Student: A phenylalanine sits on a helix beside an arginine in this site on the target, an ABM domain-containing protein. An 88-residue minibinder is modelled against it.

Target: METFVITLSAKPGAEDKVADFYVSQQAEYDNADGFISRQLLKAKTGTMLEAVKQRYTAEELAKHPEQGHSHDEPATHFIIIEQWESVDKRMEFSQSRDKGPERELFPNLMPDHTHEFYTDITP

Starting binder: RRRLRRRVLRRLRRALRRFARNSRSGELSEEDFDEFLEIIKNMSKEEKDELMFFAINDMDSPDVVEAAGGNPEILRQFRSLLFMLLID

Here is the predicted structure of the unmutated complex.
């Protein structure tokens, strides 16, 4: 079993389009030779900051000279975790897919893609 | 150790130069995407393997940097596009 991880970010405001695209791919994966499972993770952007802020009163927060306003809209991060029978099966899937649908996807992405196979080192 | 076939590299560099010339923002247009997709779609399995090796190992080669007009944002976009078309 081989773990393959893709990371990427949606441009600000494009997170739903990116999420919908990856959800729509599931049937293609489900039919692929050597595919085992796939987990699609979308960042809950701002959740960590909100959790930290809850340790302060509204009065304390209002005293800060700067606030996190939406004028600095962040890109939404995604992590896609896949399990495959082998590296070769995943790479064969990559080369066999019709990439035409990605025409709709790429304008919505930041240029920050990463791809790699991982070993589970959990005891 | 593996090398791109001269024909494939020439087509990719030509497309990259066109993208670099036409895009002030560093963003790919639909026409740019279609051009790169057409080039890659017509590759053999062996040619795609060589291109993937290239995308992982050689994106900062002088020929590629020159084709991108020396623009790191264009190079980053091109690498991201190749990974999407070859790996995703």
């Amino acid at each position: 079993m081989e773990t393959f991880v893709i990371t990427l970010s949606a441009k600000p405001g494009a997170e739903d389009k990116v999420a919908d695209f990856y959800v729509s791919q599931q049937a293609e994966y489900d039919n692929a030779d050597g595919f085992i499972s796939r987990q699609l993770l979308k960042a809950k952007t701002g959740t960590m900051l909100e959790a930290v802020k809850q340790r302060y009163t509204a009065e304390e927060l209002a005293k800060h000279p700067e606030q996190g306003h939406s004028h600095d809209e962040p890109a939404t991060h995604f992590i896609i975790i896949e399990q495959w029978e082998s590296v070769d099966k995943r790479m064969e899937f990559s080369q066999s897919r019709d990439k035409g649908p990605e025409r709709e996807l790429f304008p919505n992405l930041m240029p920050d893609h990463t791809h790699e196979f991982y070993t589970d080192i959990t005891p | 150790r593996r090398r791109l076939r001269r024909r494939v590299l020439r087509r990719l560099r030509r497309a990259l130069r066109r993208f670099a010339r036409n895009s002030r923002s560093g963003e790919l247009s639909e026409e740019d995407f279609d051009e790169f997709l057409e080039i890659i779609k017509n590759m053999s399995k062996e040619e795609k393997d060589e291109l993937m090796f290239f995308a992982i190992n050689d994106m900062d080669s002088p020929d590629v940097v020159e084709a991108a007009g020396g623009n790191p944002e264009i190079l980053r976009q091109f690498r991201s596009l190749l990974f999407m078309l070859l790996i995703d």

How are substitutions in the binder judged?

Tutor: Each variant is compared with the current lead, and all structures and effects are computed predictions, not measurements.

Student: Take S29W with L86H. Binder S29 has no steady contact, and L86 grazes target S94 and K99. Is the predicted effect on affinity positive, negative, or null?

Tutor: Strongly negative. W29 finds no partner, and H86 only brushes target S94, Q95 and K99. Binder D34 and K48 lose contacts, but the cause is unclear.

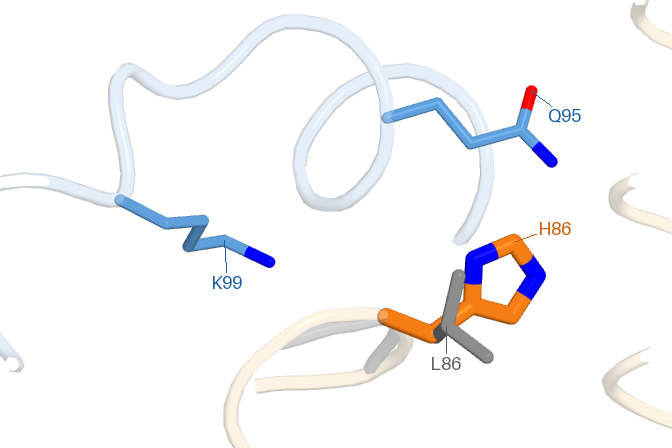
L86H near target Q95 and K99, with the old side chain gray, the new one orange and target residues blue. Only one of the repeated predictions is pictured each time, with dashes for its possible hydrogen bonds; a bond that most other predictions lack is treated as absent in the text.

Student: Binder F33 rests against target E102, R103 and F106, and K45 against Q95. Does F33R with K45L tend to improve or spoil predicted binding?

Tutor: It spoils it badly, and the binder cannot be placed reliably. Arginine may be repelled by target R103, though K45L could contribute.

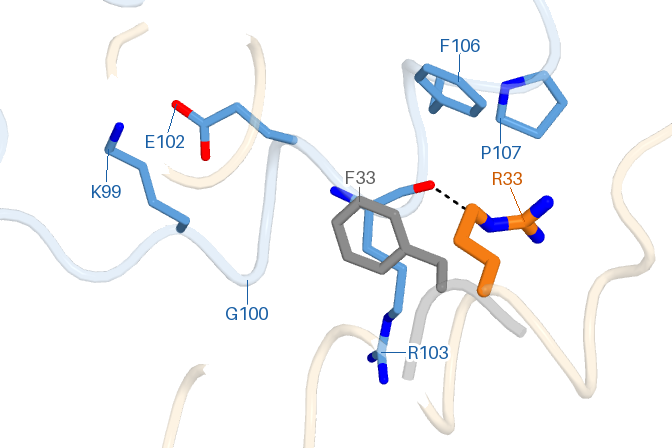
F33R near target E102, R103 and F106.

Student: Binder I87 touches target F4 and H115, while D88 hydrogen-bonds to R97 and H115. Claim: I87F with D88N leaves predicted binding about equal. True or false?

Tutor: False; it is predicted to bind better and becomes the current lead. F87 lies against target M91 and H115, and N88 adds hydrogen bonds to target Y22 and E102. A neutral amide plausibly suits that glutamate better than an acid does, but neither substitution is isolated.

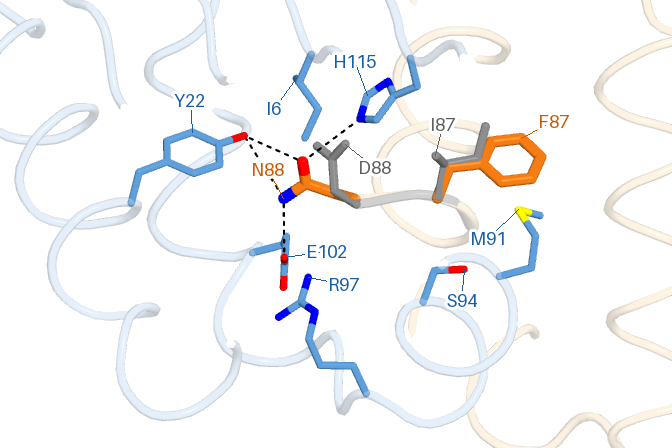
D88N and I87F among target Y22, M91, E102 and H115.

Student: Binder E30 forms a salt bridge with target R103, and F87 meets M91 and H115. What is the predicted effect of E30W with F87N?

Tutor: Strongly negative. W30 touches target R103 and P107 without the charge pairing, and N87 loses target M91. Either loss could matter.

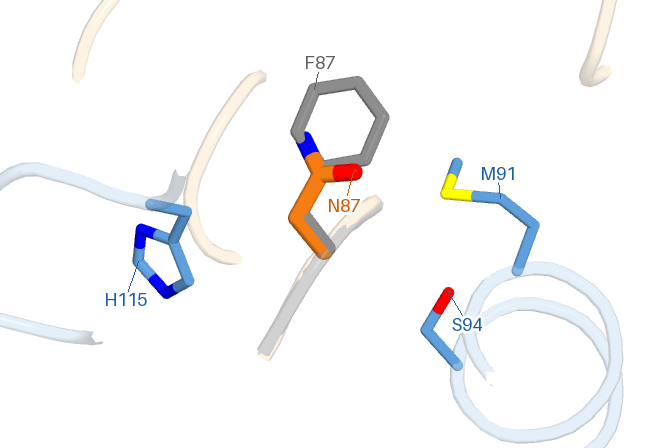
F87N near target M91, S94 and H115.

Student: Binder F33 contacts target E102, R103 and F106, and the L85 backbone bonds to K99. Does F33W with L85E improve or spoil predicted binding?

Tutor: It spoils it greatly. W33 keeps only target F106, while E85 retains the backbone bond and leans on target K99. Tryptophan may be too bulky here.

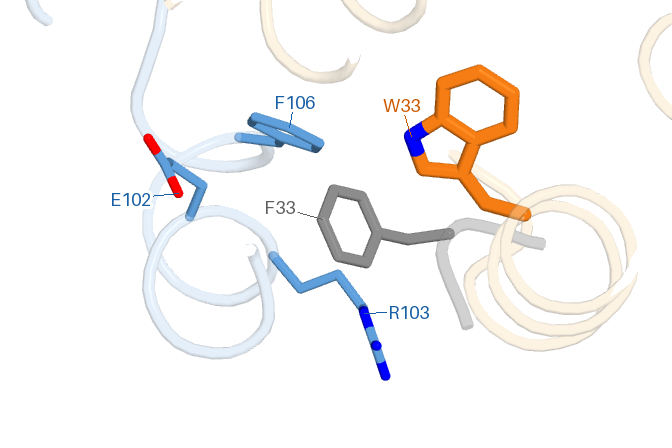
F33W near target E102, R103 and F106.

Student: Binder E73 skims target P111, and M84 nestles among E102, L105, F106 and H113. Claim: the E73F, M84L variant matches the current lead. True or false?

Tutor: True, predicted binding is about equal, so neither is kept. F73 has no steady partner, and L84 trades target H113 for L109, apparently filling much the same hydrophobic space.

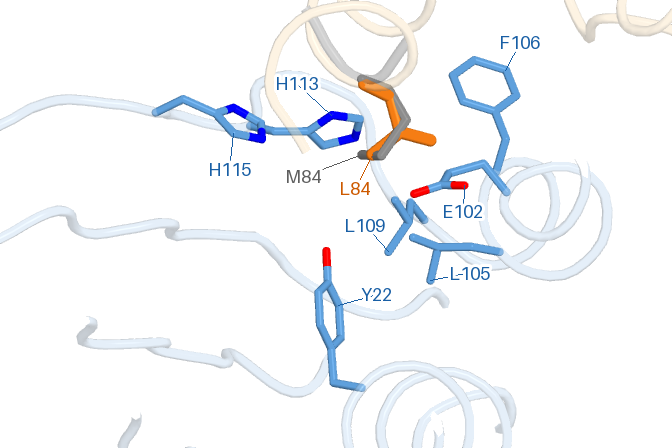
M84L among target E102, L105, F106 and L109.

Student: Consider F33L with F83I. Binder F33 covers target E102, R103 and F106, while F83 hardly reaches H115. Positive, negative, or null?

Tutor: Null in the prediction, so the lead stays. L33 touches target R103 and P107, and I83 meets target H113 and H115. Position 33 seems not to require a ring.

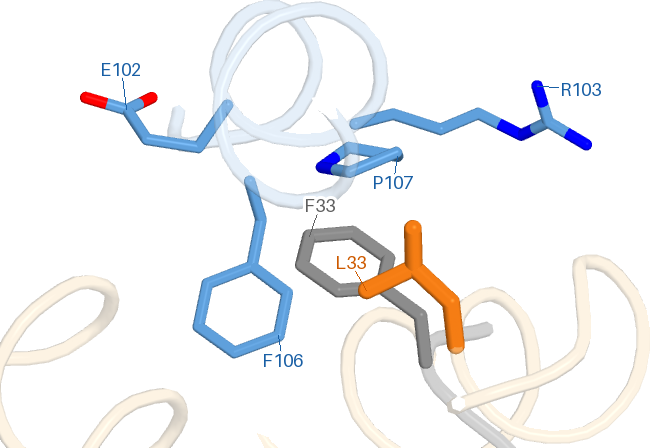
F33L near target R103, F106 and P107.

Student: Binder M52 touches target M91 and Q95, L81 touches F106, and D60 has no steady partner. Do M52R, D60G and L81V improve or spoil predicted binding?

Tutor: They seem to do neither and are dropped. R52 hydrogen-bonds to target S94 and Q95, perhaps offset by the like charge of target K99 nearby. V81 still reaches target F106.

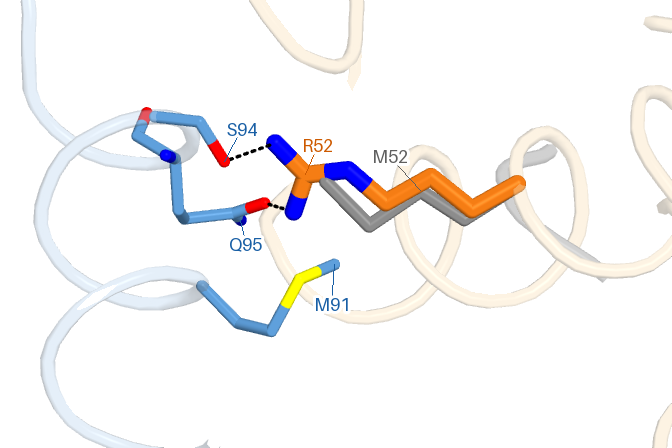
M52R near target M91, S94 and Q95.

Student: Binder K45 and K48 hydrogen-bond to target Q95, and F33 lies on E102, R103 and F106. Claim: F33Y, K45R and K48F together leave binding unchanged.

Tutor: False; predicted binding is far worse. Y33 bonds to the target backbone at E102 and R103, R45 only grazes target Q95, and F48 rests on target S94 and Q95. The new contacts may not repay the lost lysine bonds.

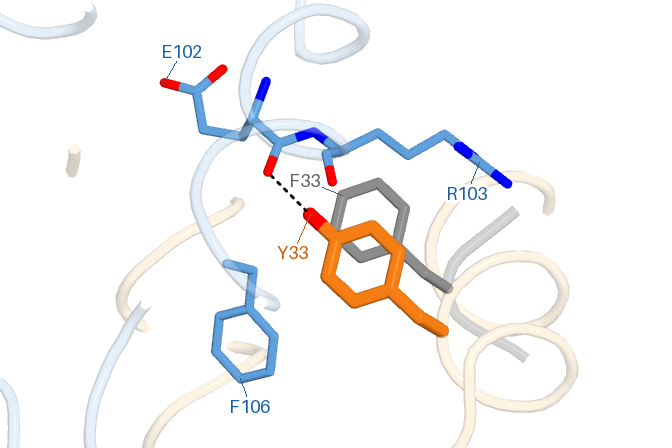
F33Y near target E102, R103 and F106.

Student: Binder Q77 brushes target F106 and P111, while S80 touches F106 and bonds to the P111 backbone. What is the predicted effect of Q77G with S80Q?

Tutor: Null, so neither stays. G77 skims target F106, and Q80 gains hydrogen bonds to target D112 and H113. Extra surface bonds may gain little because they replace bonds to water.

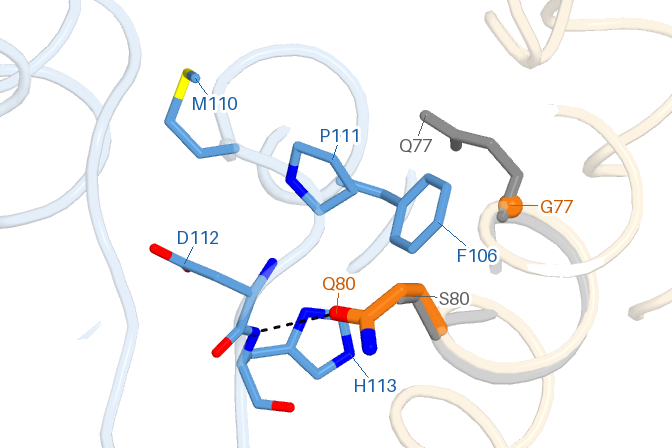
S80Q and Q77G near target F106, P111, D112 and H113.

Student: Binder E27 pairs with target K11, while L28 and S80 touch F106. Do E27R, L28A and S80T help or harm predicted binding?

Tutor: Apparently neither, and the lead stands. R27 and A28 lose their contacts, T80 bonds to target H113, and binder F19 now meets target F106. Those loop contacts look replaceable.

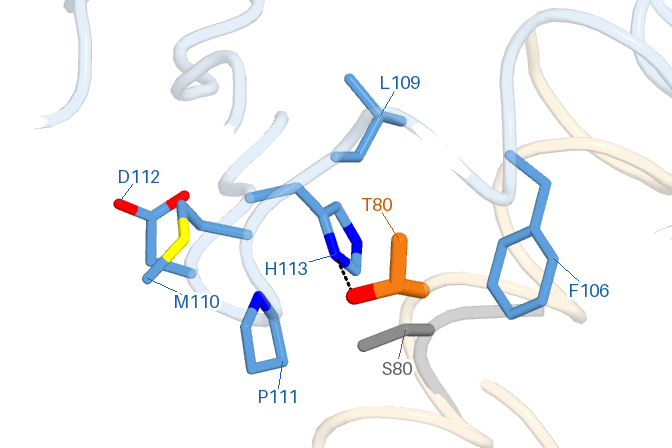
S80T near target F106, P111 and H113.

Student: Binder L37 touches target K99, M52 touches M91 and Q95, and F83 grazes H115. Claim: the L37H, M52A, F83Q variant binds about as well as the current lead.

Tutor: False; it is predicted to bind better, and all three carry forward. H37 hydrogen-bonds to target D98 and the G100 backbone, Q83 bonds to target H115, and A52 has no steady contact. Polar side chains may suit these polar partners, though the credit is shared.

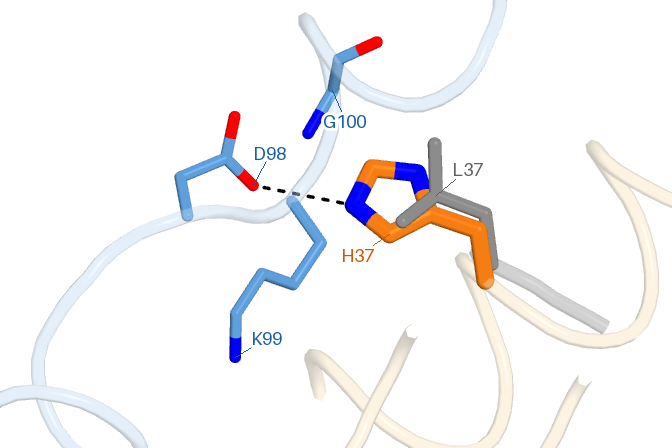
L37H near target D98, K99 and G100.

Student: Binder loop residues S29 and M43 make no steady target contact. Is S29T with M43S positive, negative, or null?

Tutor: Null for predicted affinity, so both are dropped. Neither new residue engages the target, which probably explains it.

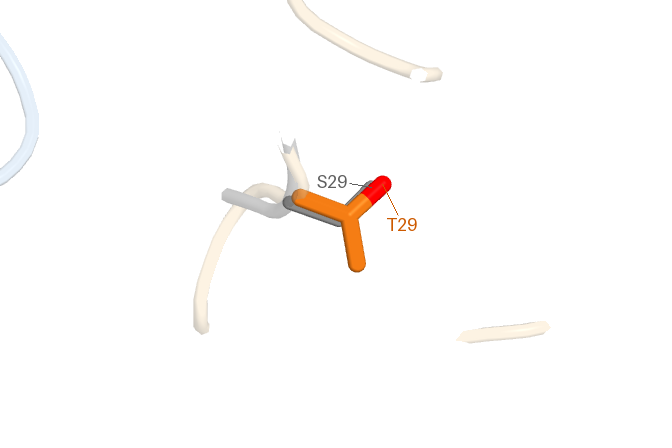
S29T, with no target residue close enough to draw.

Student: Binder Q77 skims target F106 and P111, and the L86 backbone bonds to S94. Does Q77I with L86K improve or spoil predicted binding?

Tutor: It tends to spoil it. I77 settles against target F106 and P111, and K86 keeps the backbone bond. Lysine may sit poorly near target K99, but the contacts give no clear answer.

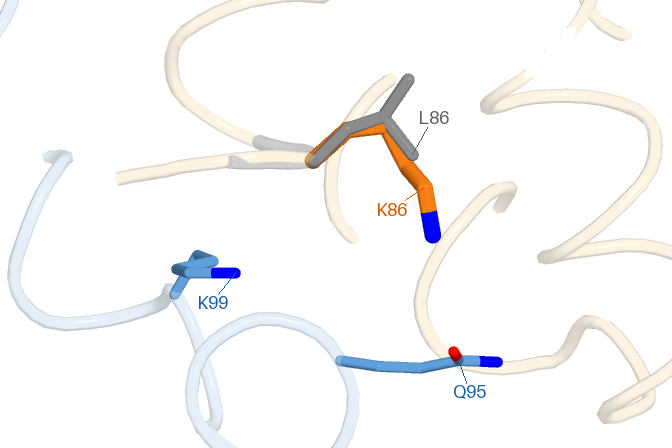
L86K near target Q95 and K99.

Student: Binder H37 bonds to target D98 and G100, Q83 bonds to H115, and F87 touches M91 and H115. Claim: H37L, Q83F and F87I together make little difference.

Tutor: False; predicted binding is much worse. L37 keeps only target K99, F83 has no steady partner, and I87 loses target M91. At least one of the replaced residues evidently matters.

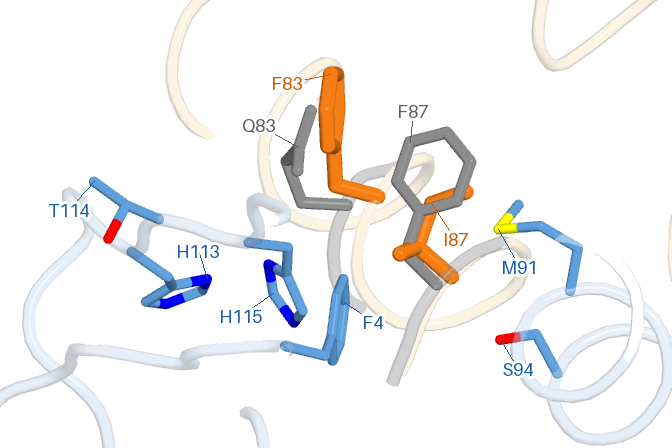
F87I and Q83F near target M91, S94 and H115.

Student: Binder F33 and L81 both touch target F106, with F33 also on E102 and R103. What is the predicted effect of F33L with L81F?

Tutor: Positive, making this the current lead. L33 and F81 each lie against target R103 and F106. Since F33L gave no gain alongside F83I, the new ring probably helps, perhaps using room that leucine frees.

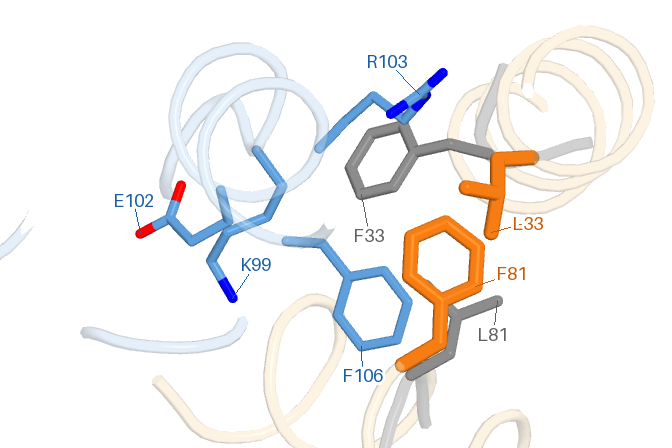
F33L and L81F near target R103 and F106.

Student: Binder L33 now touches target R103 and F106, while I74 has no steady partner. Does L33F with I74V improve or spoil predicted binding?

Tutor: It spoils it severely. F33 meets target E102 and R103, and binder F81 loses its hold on that arginine. The rings may compete for space, although V74, still without a target contact, could affect the binder's fold.

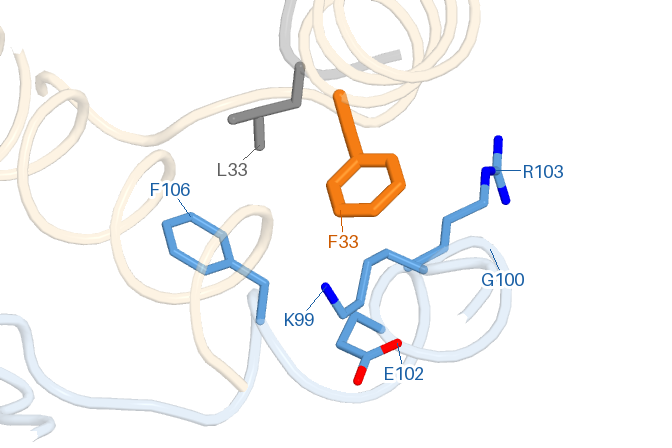
L33F near target E102, R103 and F106.

Student: Binder L33 rests on target R103 and F106, while R76 touches P111 and forms a salt bridge with D112. Claim: L33D with R76I matches the current lead.

Tutor: False; it is predicted to bind far worse. D33 pairs with target R103, but leaves target F106, and binder E30 loses its own bridge. I76 keeps only target P111. One new charge pair probably cannot cover those losses.

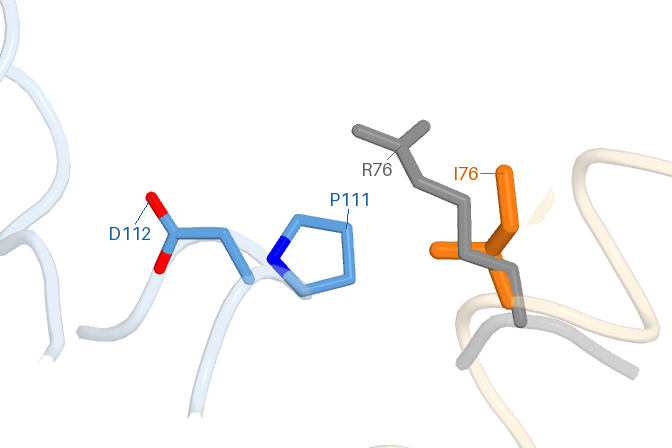
R76I near target P111 and D112.

Student: Which design is best overall?

Tutor: The one carrying F33L, L37H, M52A, L81F, F83Q, I87F and D88N. It is predicted to bind far better than the start, with a confidently modelled interface.

Final binder: RRRLRRRVLRRLRRALRRFARNSRSGELSEEDLDEFHEIIKNMSKEEKDELAFFAINDMDSPDVVEAAGGNPEILRQFRSFLQMLLFN

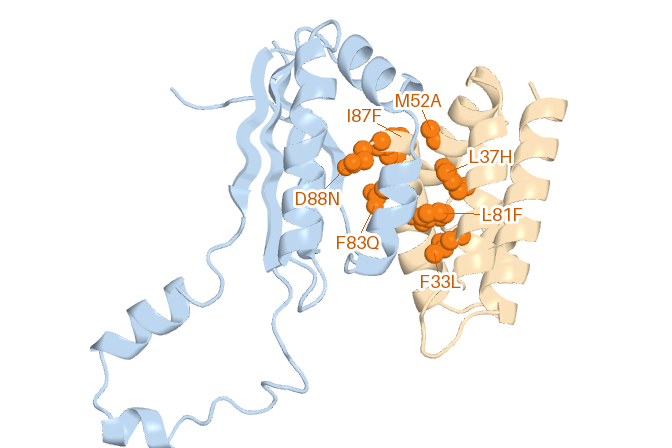
The final complex, with the target pale blue, the binder pale orange and substituted side chains as orange spheres.

Student: What does this target want from a binder?

Tutor: The predictions favor hydrophobic cover over target R103 and F106, best supplied by binder L33 with F81. Binder E30 and D34 offer acids to that arginine, and R76 pairs with target D112. Binder position 84 accepts methionine or leucine beside target L109.

At the binder's tail, they favor a ring at 87 against target M91 and H115, and an amide at 88 bonding to target Y22 and E102. Polar binder residues H37 and Q83 also feature, ending up against target R103 and H113 respectively.

They disfavor charged residues or larger rings at binder position 33, phenylalanine at both 33 and 81, histidine or lysine at 86, and losing the ring at 87. These substitutions all came with others, so each preference is an inference.